Designing a minibinder against CsgH

A tryptophan, with its broad aromatic side chain, sat on a strand at the site we will be looking at. It belonged to our target, CsgH, a Cupriavidus chaperone for curli-like amyloid fiber formation.

The target sequence: MQADMNLQVWLDIQSANGTAQIAPYVASAHEAELQYEVKVSTRSGNAASSAAQAGTVHVVPGQPVRVSTLTVAPHPAAVCEVGLVLRQGMTVLGRYKLDCSGRK

The starting minibinder, 78 residues long: SDEEFEATITPDDSKEEIERKIRELVRKLREAGRKEGELVILSSDPHMIYFVLKTAPKYGLEVIPQYGSDRFRVLLQN

Here is the predicted structure of the unmutated complex.
Amino acid sequence: MQADMNLQVWLDIQSANGTAQIAPYVASAHEAELQYEVKVSTRSGNAASSAAQAGTVHVVPGQPVRVSTLTVAPHPAAVCEVGLVLRQGMTVLGRYKLDCSGRK
Amino acid sequence: SDEEFEATITPDDSKEEIERKIRELVRKLREAGRKEGELVILSSDPHMIYFVLKTAPKYGLEVIPQYGSDRFRVLLQN
């Protein structure tokens, strides 16, 4: 049975010295091993870049897990987006578009 | 105004104080007949963030996923 995960997803963004570390977090009401795909995309003027990571994370109830850490340099001033896909086996549990732009 | 319907959680807040702030937001929304409010979480501690996001629904606030900011839009249930 596909688990009713009650997933919570958010970004932690830490900026220092002209770079930003971007870390998606996930928390679940149920223990699970999740497969993830993360892609960060940035665009500033005519320059565009992307990076992607994939892997697995083990989540336990009550313990938020940092899915991955991505570094963008310089700190994005225009457009930054993190795409996150979470799966359990063959089942997609969620697709998330997370804003990492340097807005106020 | 809209600032009246937000609760700000600081890194120094105890769990009891967080719950009180959430309950106060719920009461203000209900008294005003409003459904939408905001939670502002001024902490990078993932355990505190998770506690706030998990606790709000216990008091009838659905947390709308908002990403890349310290503001979380909430909807009053019933």

The binder's second helix supplied most of the initial interface. Ile49 and Leu53 lay against that tryptophan, the target's Trp10, while Pro46, His47 and Tyr50 gathered around the target's Pro64. All structures and binding changes here were predicted by computation, and none was observed experimentally. Each trial was compared with the incumbent, the best design up to that point.

Trial 1. Binding with Y50W and Y67M was predicted to worsen. On the helix, Tyr50 had touched the target's Gln8, Ala27, Gly62 and Pro64, while Tyr67, in a binder loop, had met the target's Val9 and Leu98. The variant could not be placed reliably, so crowding by the larger tryptophan remained a guess.

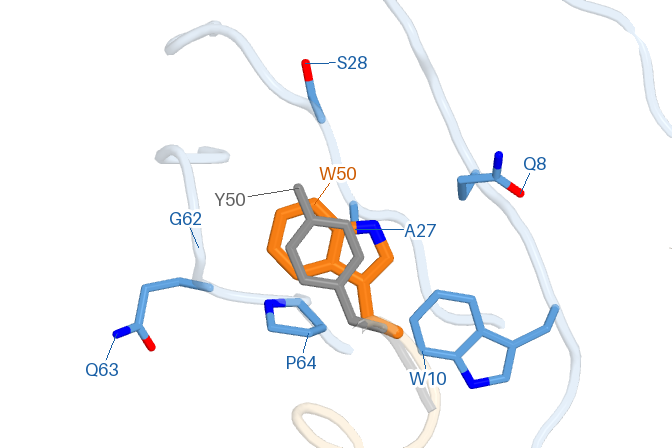
Y50W near the target's Gln8, Ala27 and Pro64, with the old side chain gray, the new one orange and target residues blue. Throughout, dashed lines are the polar contacts of just the one model drawn; the text counts only contacts that most of the models share.

Trial 2. If I49L and Y50P were applied, binding was expected to go down sharply. No dependable pose emerged. Proline lacks the backbone hydrogen a helix needs, so it plausibly distorted the binding helix, though the reshaped side chain at 49 may have contributed.

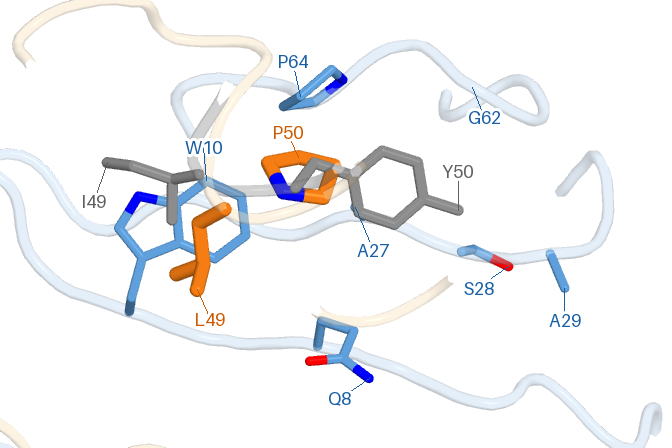
Y50P and I49L laid onto the earlier pose, beside the target's Gln8, Trp10 and Pro64.

Trial 3. Note that P46V with L53V was expected to weaken the complex. Pro46 had rested on the target's Tyr25 and Pro64, and Leu53 on its Gln8 and Trp10. The new contacts were uncertain, but valine's short reach and modest liking for helices could have hurt.

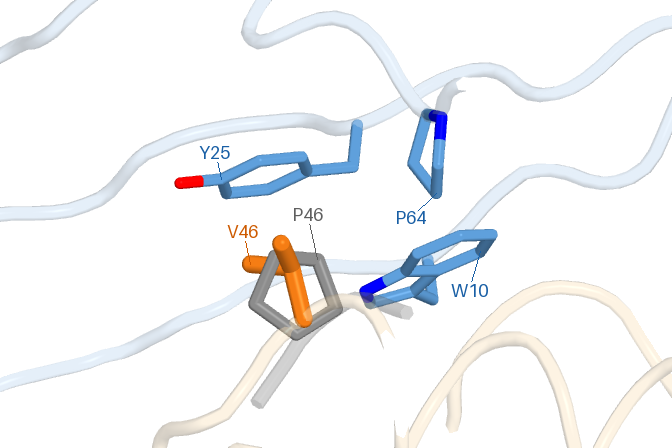
P46V with the target's Trp10, Tyr25 and Pro64.

Trial 4. Predicted binding with Y67F held about level. Without its hydroxyl, the loop residue traded the target's Val9 and Leu98 for Leu11 and Ile13, and formed a backbone hydrogen bond with the target's Asp99. The exchange seemed even, and the starting design remained the incumbent.

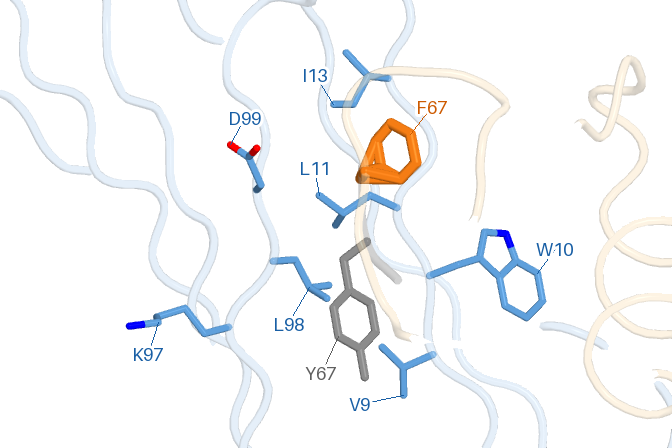
Y67F among the target's Val9, Leu11, Ile13, Leu98 and Asp99.

Trial 5. If I49P and Y67I were applied, binding was expected to go down. The variant had no trustworthy placement. Proline may have disturbed the helix where Ile49 had met the target's Trp10, but its effect could not be separated from the loop substitution.

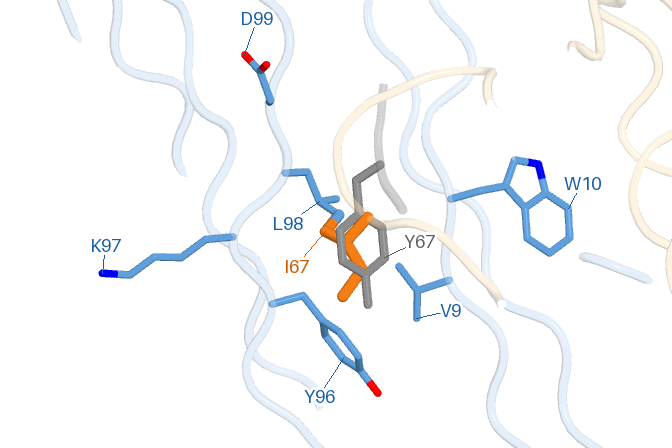
Y67I near the target's Val9, Tyr96 and Leu98.

Trial 6. Y67G with S69N was expected to strengthen the complex, and this became the incumbent. Gly67 made a backbone hydrogen bond with the target's Asp99. Where Ser69 had lacked a steady partner, Asn69 leaned on the target's Ile13 and hydrogen-bonded to its backbone. Phe67 had reached Asp99 without benefit, suggesting that glycine's flexibility, the asparagine or both supplied something more.

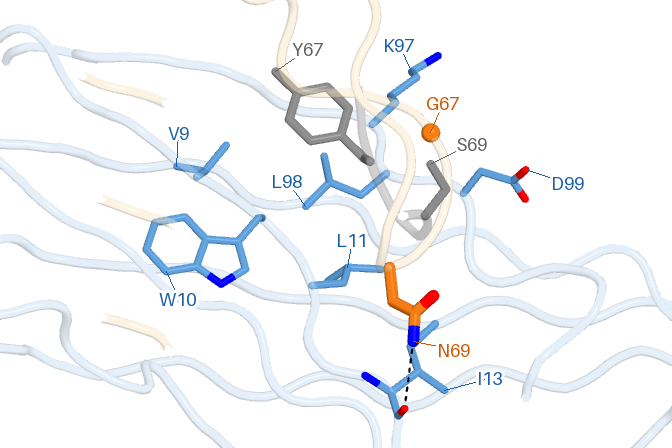
Y67G and S69N with the target's Leu11, Ile13 and Asp99.

Trial 7. Binding with L53F and D70A was predicted to worsen. Phe53 kept leucine's target partners, Gln8 and Trp10, but the binder's Tyr50 lost both, perhaps displaced by the bulkier ring. In the loop, Ala70 also gave up a faint contact with the target's Lys104.

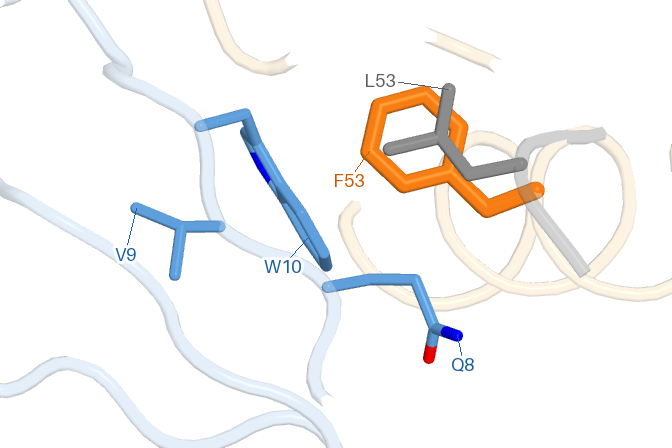
L53F beside the target's Gln8, Val9 and Trp10.

Trial 8. With Y50L and D70F applied, binding was expected to stay roughly flat, so the incumbent stood. Leu50 touched the same target residues as tyrosine had, while Phe70 found no lasting partner. An aromatic ring at 50 therefore seemed dispensable.

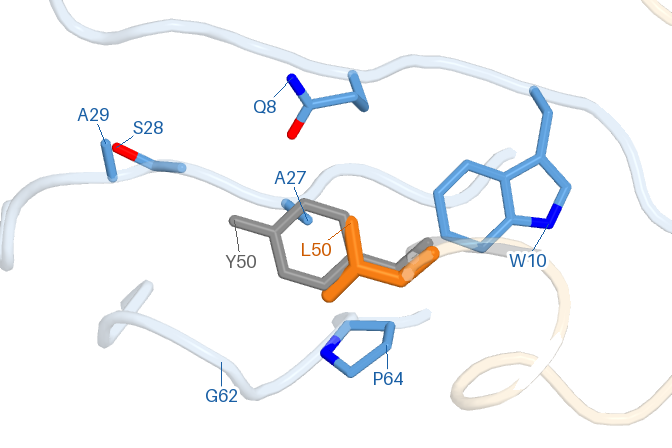
Y50L among the target's Gln8, Trp10, Ala27, Gly62 and Pro64.

Trial 9. Note that V63L with N69S was expected to weaken the complex. Restoring serine removed the amide side chain that had met the target's Ile13. However, the new pose was unreliable, and enlarging Val63, on the binder's third strand and without steady target contact, might have disturbed the fold.

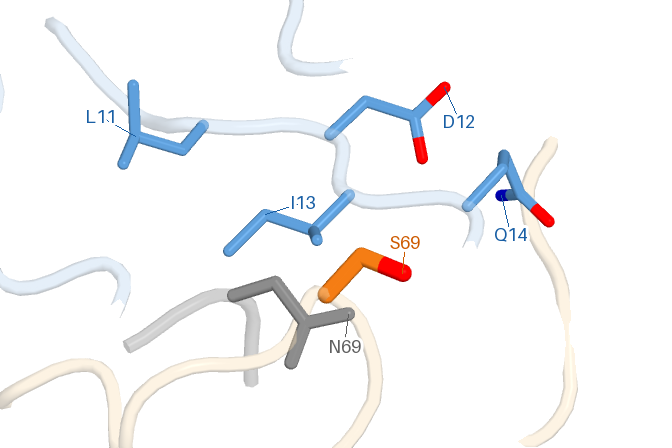
N69S near the target's Leu11, Asp12 and Ile13.

Trial 10. If L53Q and D70S were applied, predicted binding went down steeply. No convincing arrangement was found. Asp70 had only grazed the target, so the likelier cost was putting a polar amide where leucine had covered the target's Trp10.

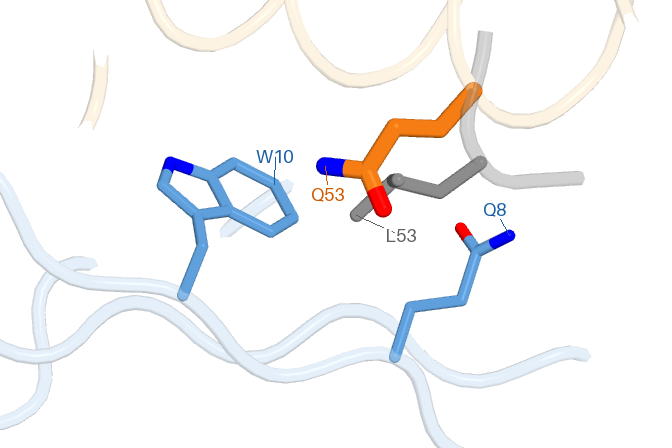
L53Q with the target's Gln8 and Trp10.

Trial 11. Binding with H47N and Q66I was predicted to improve, and both were carried forward. Asn47 only brushed the target's Gly62 and Pro64, whereas histidine had rested on the latter. In the loop, position 66 went from grazing the target's Lys97 and Leu98 to a backbone hydrogen bond with its Asp99. The binder's Gly67 and Asn69 now paired with the backbone of the target's Leu11, and Asn69 gained contact with its Trp10 as Tyr50 lost it. Better backbone pairing was a plausible cause, though neither substitution was tested alone.

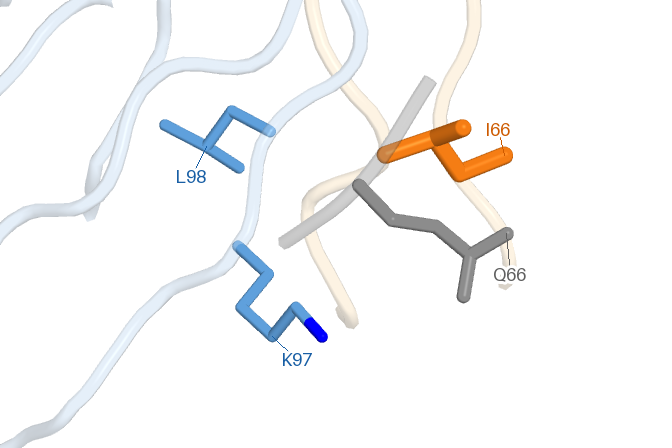
Q66I beside the target's Lys97 and Leu98.

Trial 12. L53E with F72K was expected to weaken the complex greatly. Both Leu53 and Phe72, on the binder's fourth strand, had lain against the target's Trp10. The variant's placement was uncertain, but charged groups are costly to bury and probably suited that surface poorly.

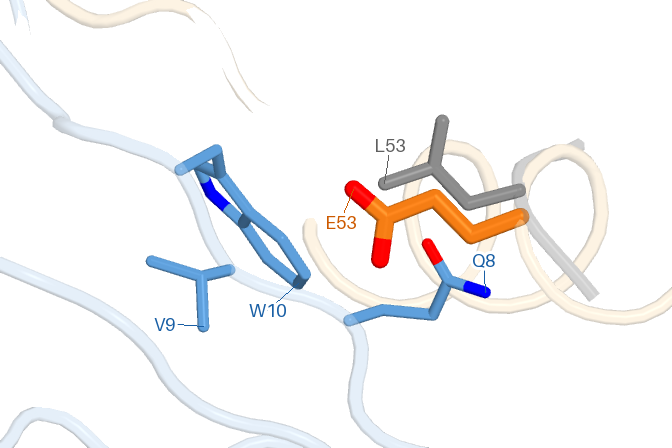
L53E laid onto the earlier pose, near the target's Gln8, Val9 and Trp10.

Trial 13. Binding with I49F and G68L was predicted to worsen greatly. Phe49 still touched the target's Trp10, and Leu68 settled on its Ile13, but the binder shifted. Its Pro65 left the target's Tyr96 and Leu98 for Trp10 and Leu11, and its Tyr50 lost a hydrogen bond to the backbone of the target's Ser28. Added bulk apparently forced a poorer fit.

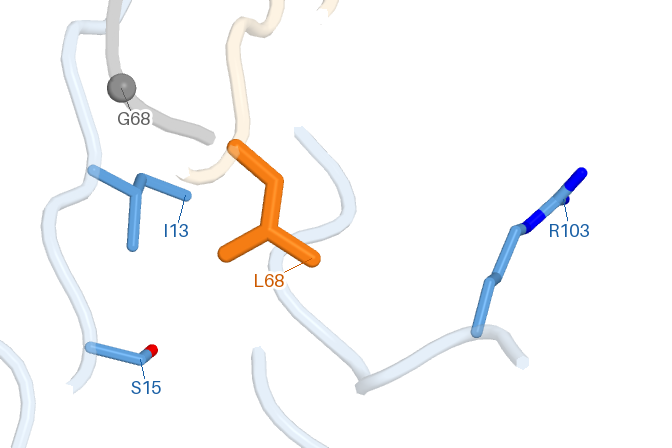
G68L with the old binder laid onto the new pose, near the target's Ile13, Ser15 and Arg103.

Trial 14. If L53M and G68A were applied, binding was expected to go down sharply. There was no reliable pose to explain why. Gly68 had skimmed the target's Leu11, Ile13 and Asp99, and perhaps even a methyl group strained that loop, although methionine might also have fitted badly against the target's Trp10.

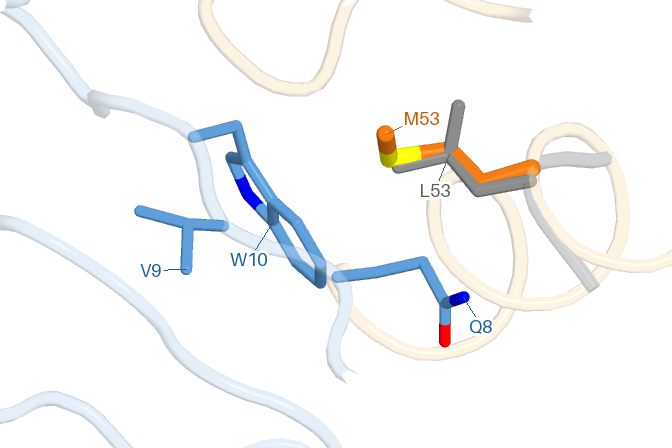
L53M beside the target's Gln8, Val9 and Trp10.

Trial 15. Note that I49Q alone was expected to weaken the complex greatly. Glutamine stayed against the target's Trp10 and even added hydrogen bonds to it and to Asp12. Yet the binder's Tyr50 lost its bond to the target's Ser28, and Pro65 left the target's Tyr96 and Leu98. The polar contacts apparently could not replace isoleucine's hydrophobic fit.

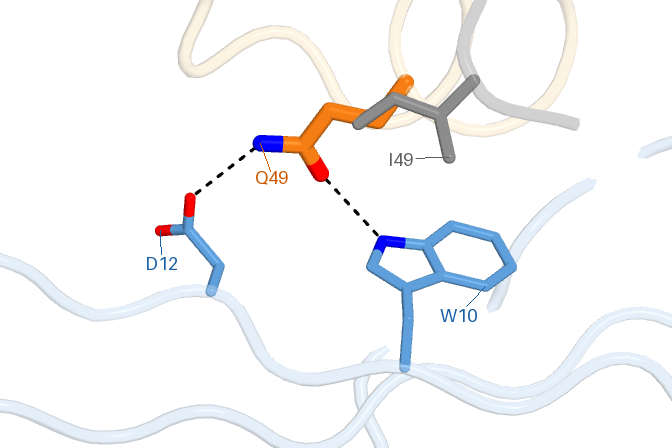
I49Q with the target's Trp10 and Asp12.

Trial 16. Predicted binding with Y50H and F72V worsened severely, and the pose was unresolved. Histidine offered a smaller, more polar ring to the target's Ala27 and Pro64, while valine had less reach toward its Trp10. Either could have been responsible.

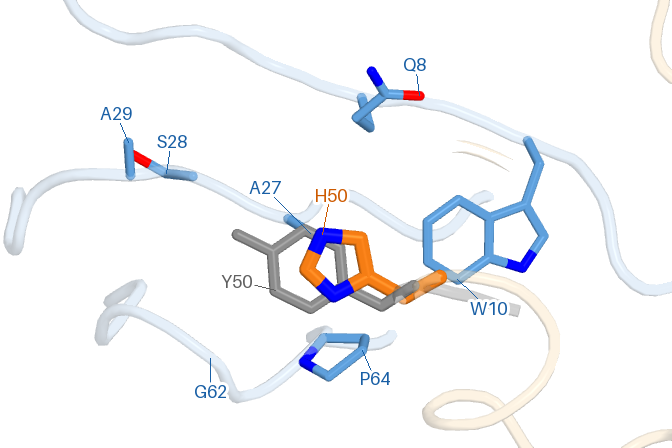
Y50H among the target's Gln8, Ala27, Ser28 and Pro64.

Trial 17. If P57V was applied, binding was expected to go up, making this the incumbent. Pro57, in the second helix, had no steady target contact, and valine merely grazed the target's Gln8. That hardly explained the gain; removing a proline may instead have steadied the helix.

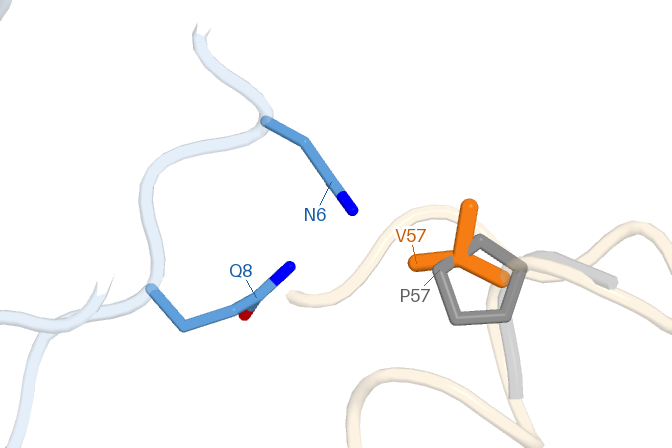
P57V near the target's Asn6 and Gln8.

Trial 18. D70R was expected to weaken the complex. Asp70 had by then formed a salt bridge with the target's Arg103, whereas arginine paired with the target's Asp12 and lay on its Trp10. The binder's loop gained hydrogen bonds to the target's Asp99 and Ile13 but lost its backbone pairing with Leu11, apparently a poor trade.

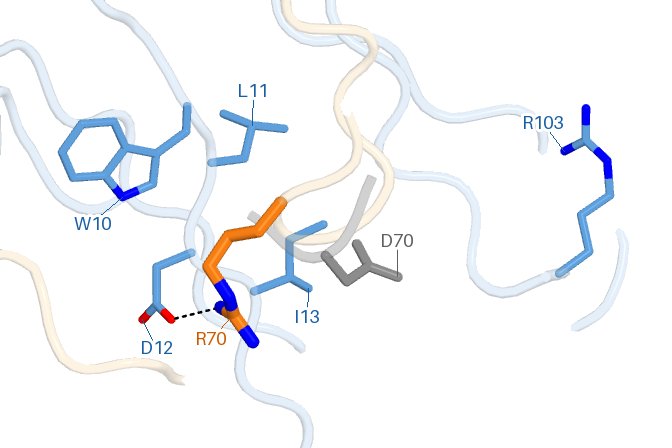
D70R with the target's Trp10, Asp12 and Arg103.

The best design came from trial 17 and carried H47N, P57V, Q66I, Y67G and S69N. Its predicted binding was far better than the start's, with a confidently modelled interface.

Its sequence: SDEEFEATITPDDSKEEIERKIRELVRKLREAGRKEGELVILSSDPNMIYFVLKTAVKYGLEVIPIGGNDRFRVLLQN

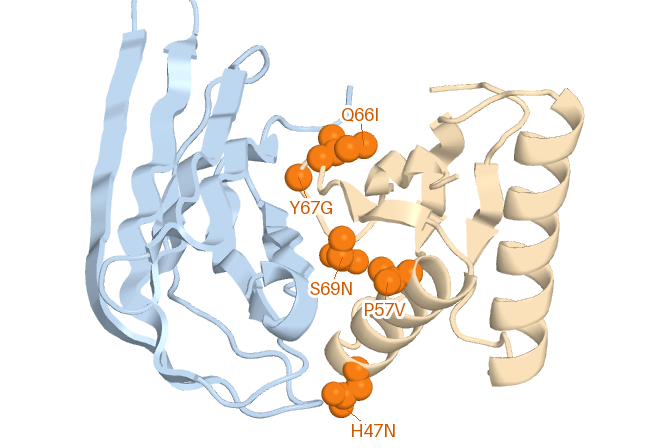
The whole final complex, with the target pale blue, the binder pale orange and side chains that differ from the start as orange spheres.

So what did this target want? The predictions favored hydrophobic cover for its Trp10, supplied by the binder's Ile49, Leu53 and Phe72. Nearby, Pro46 met the target's Tyr25 and Pro64, and Tyr50 filled the patch around its Ala27, where leucine also seemed acceptable. They also favored a binder loop lying close along the target's strands, with Pro65 against Tyr96 and Leu98, Ile66 backbone-bonded to Asp99, and Gly67 and Asn69 backbone-bonded to Leu11. Aspartate was preferred to arginine at 70, facing the target's Arg103, and valine to proline at 57.

The predictions argued against polar or charged replacements around Trp10, new prolines within the binding helix and a side chain at 68, although much of that evidence came from paired substitutions. Extra hydrogen bonds were no guarantee of better predicted binding when the existing fit was lost.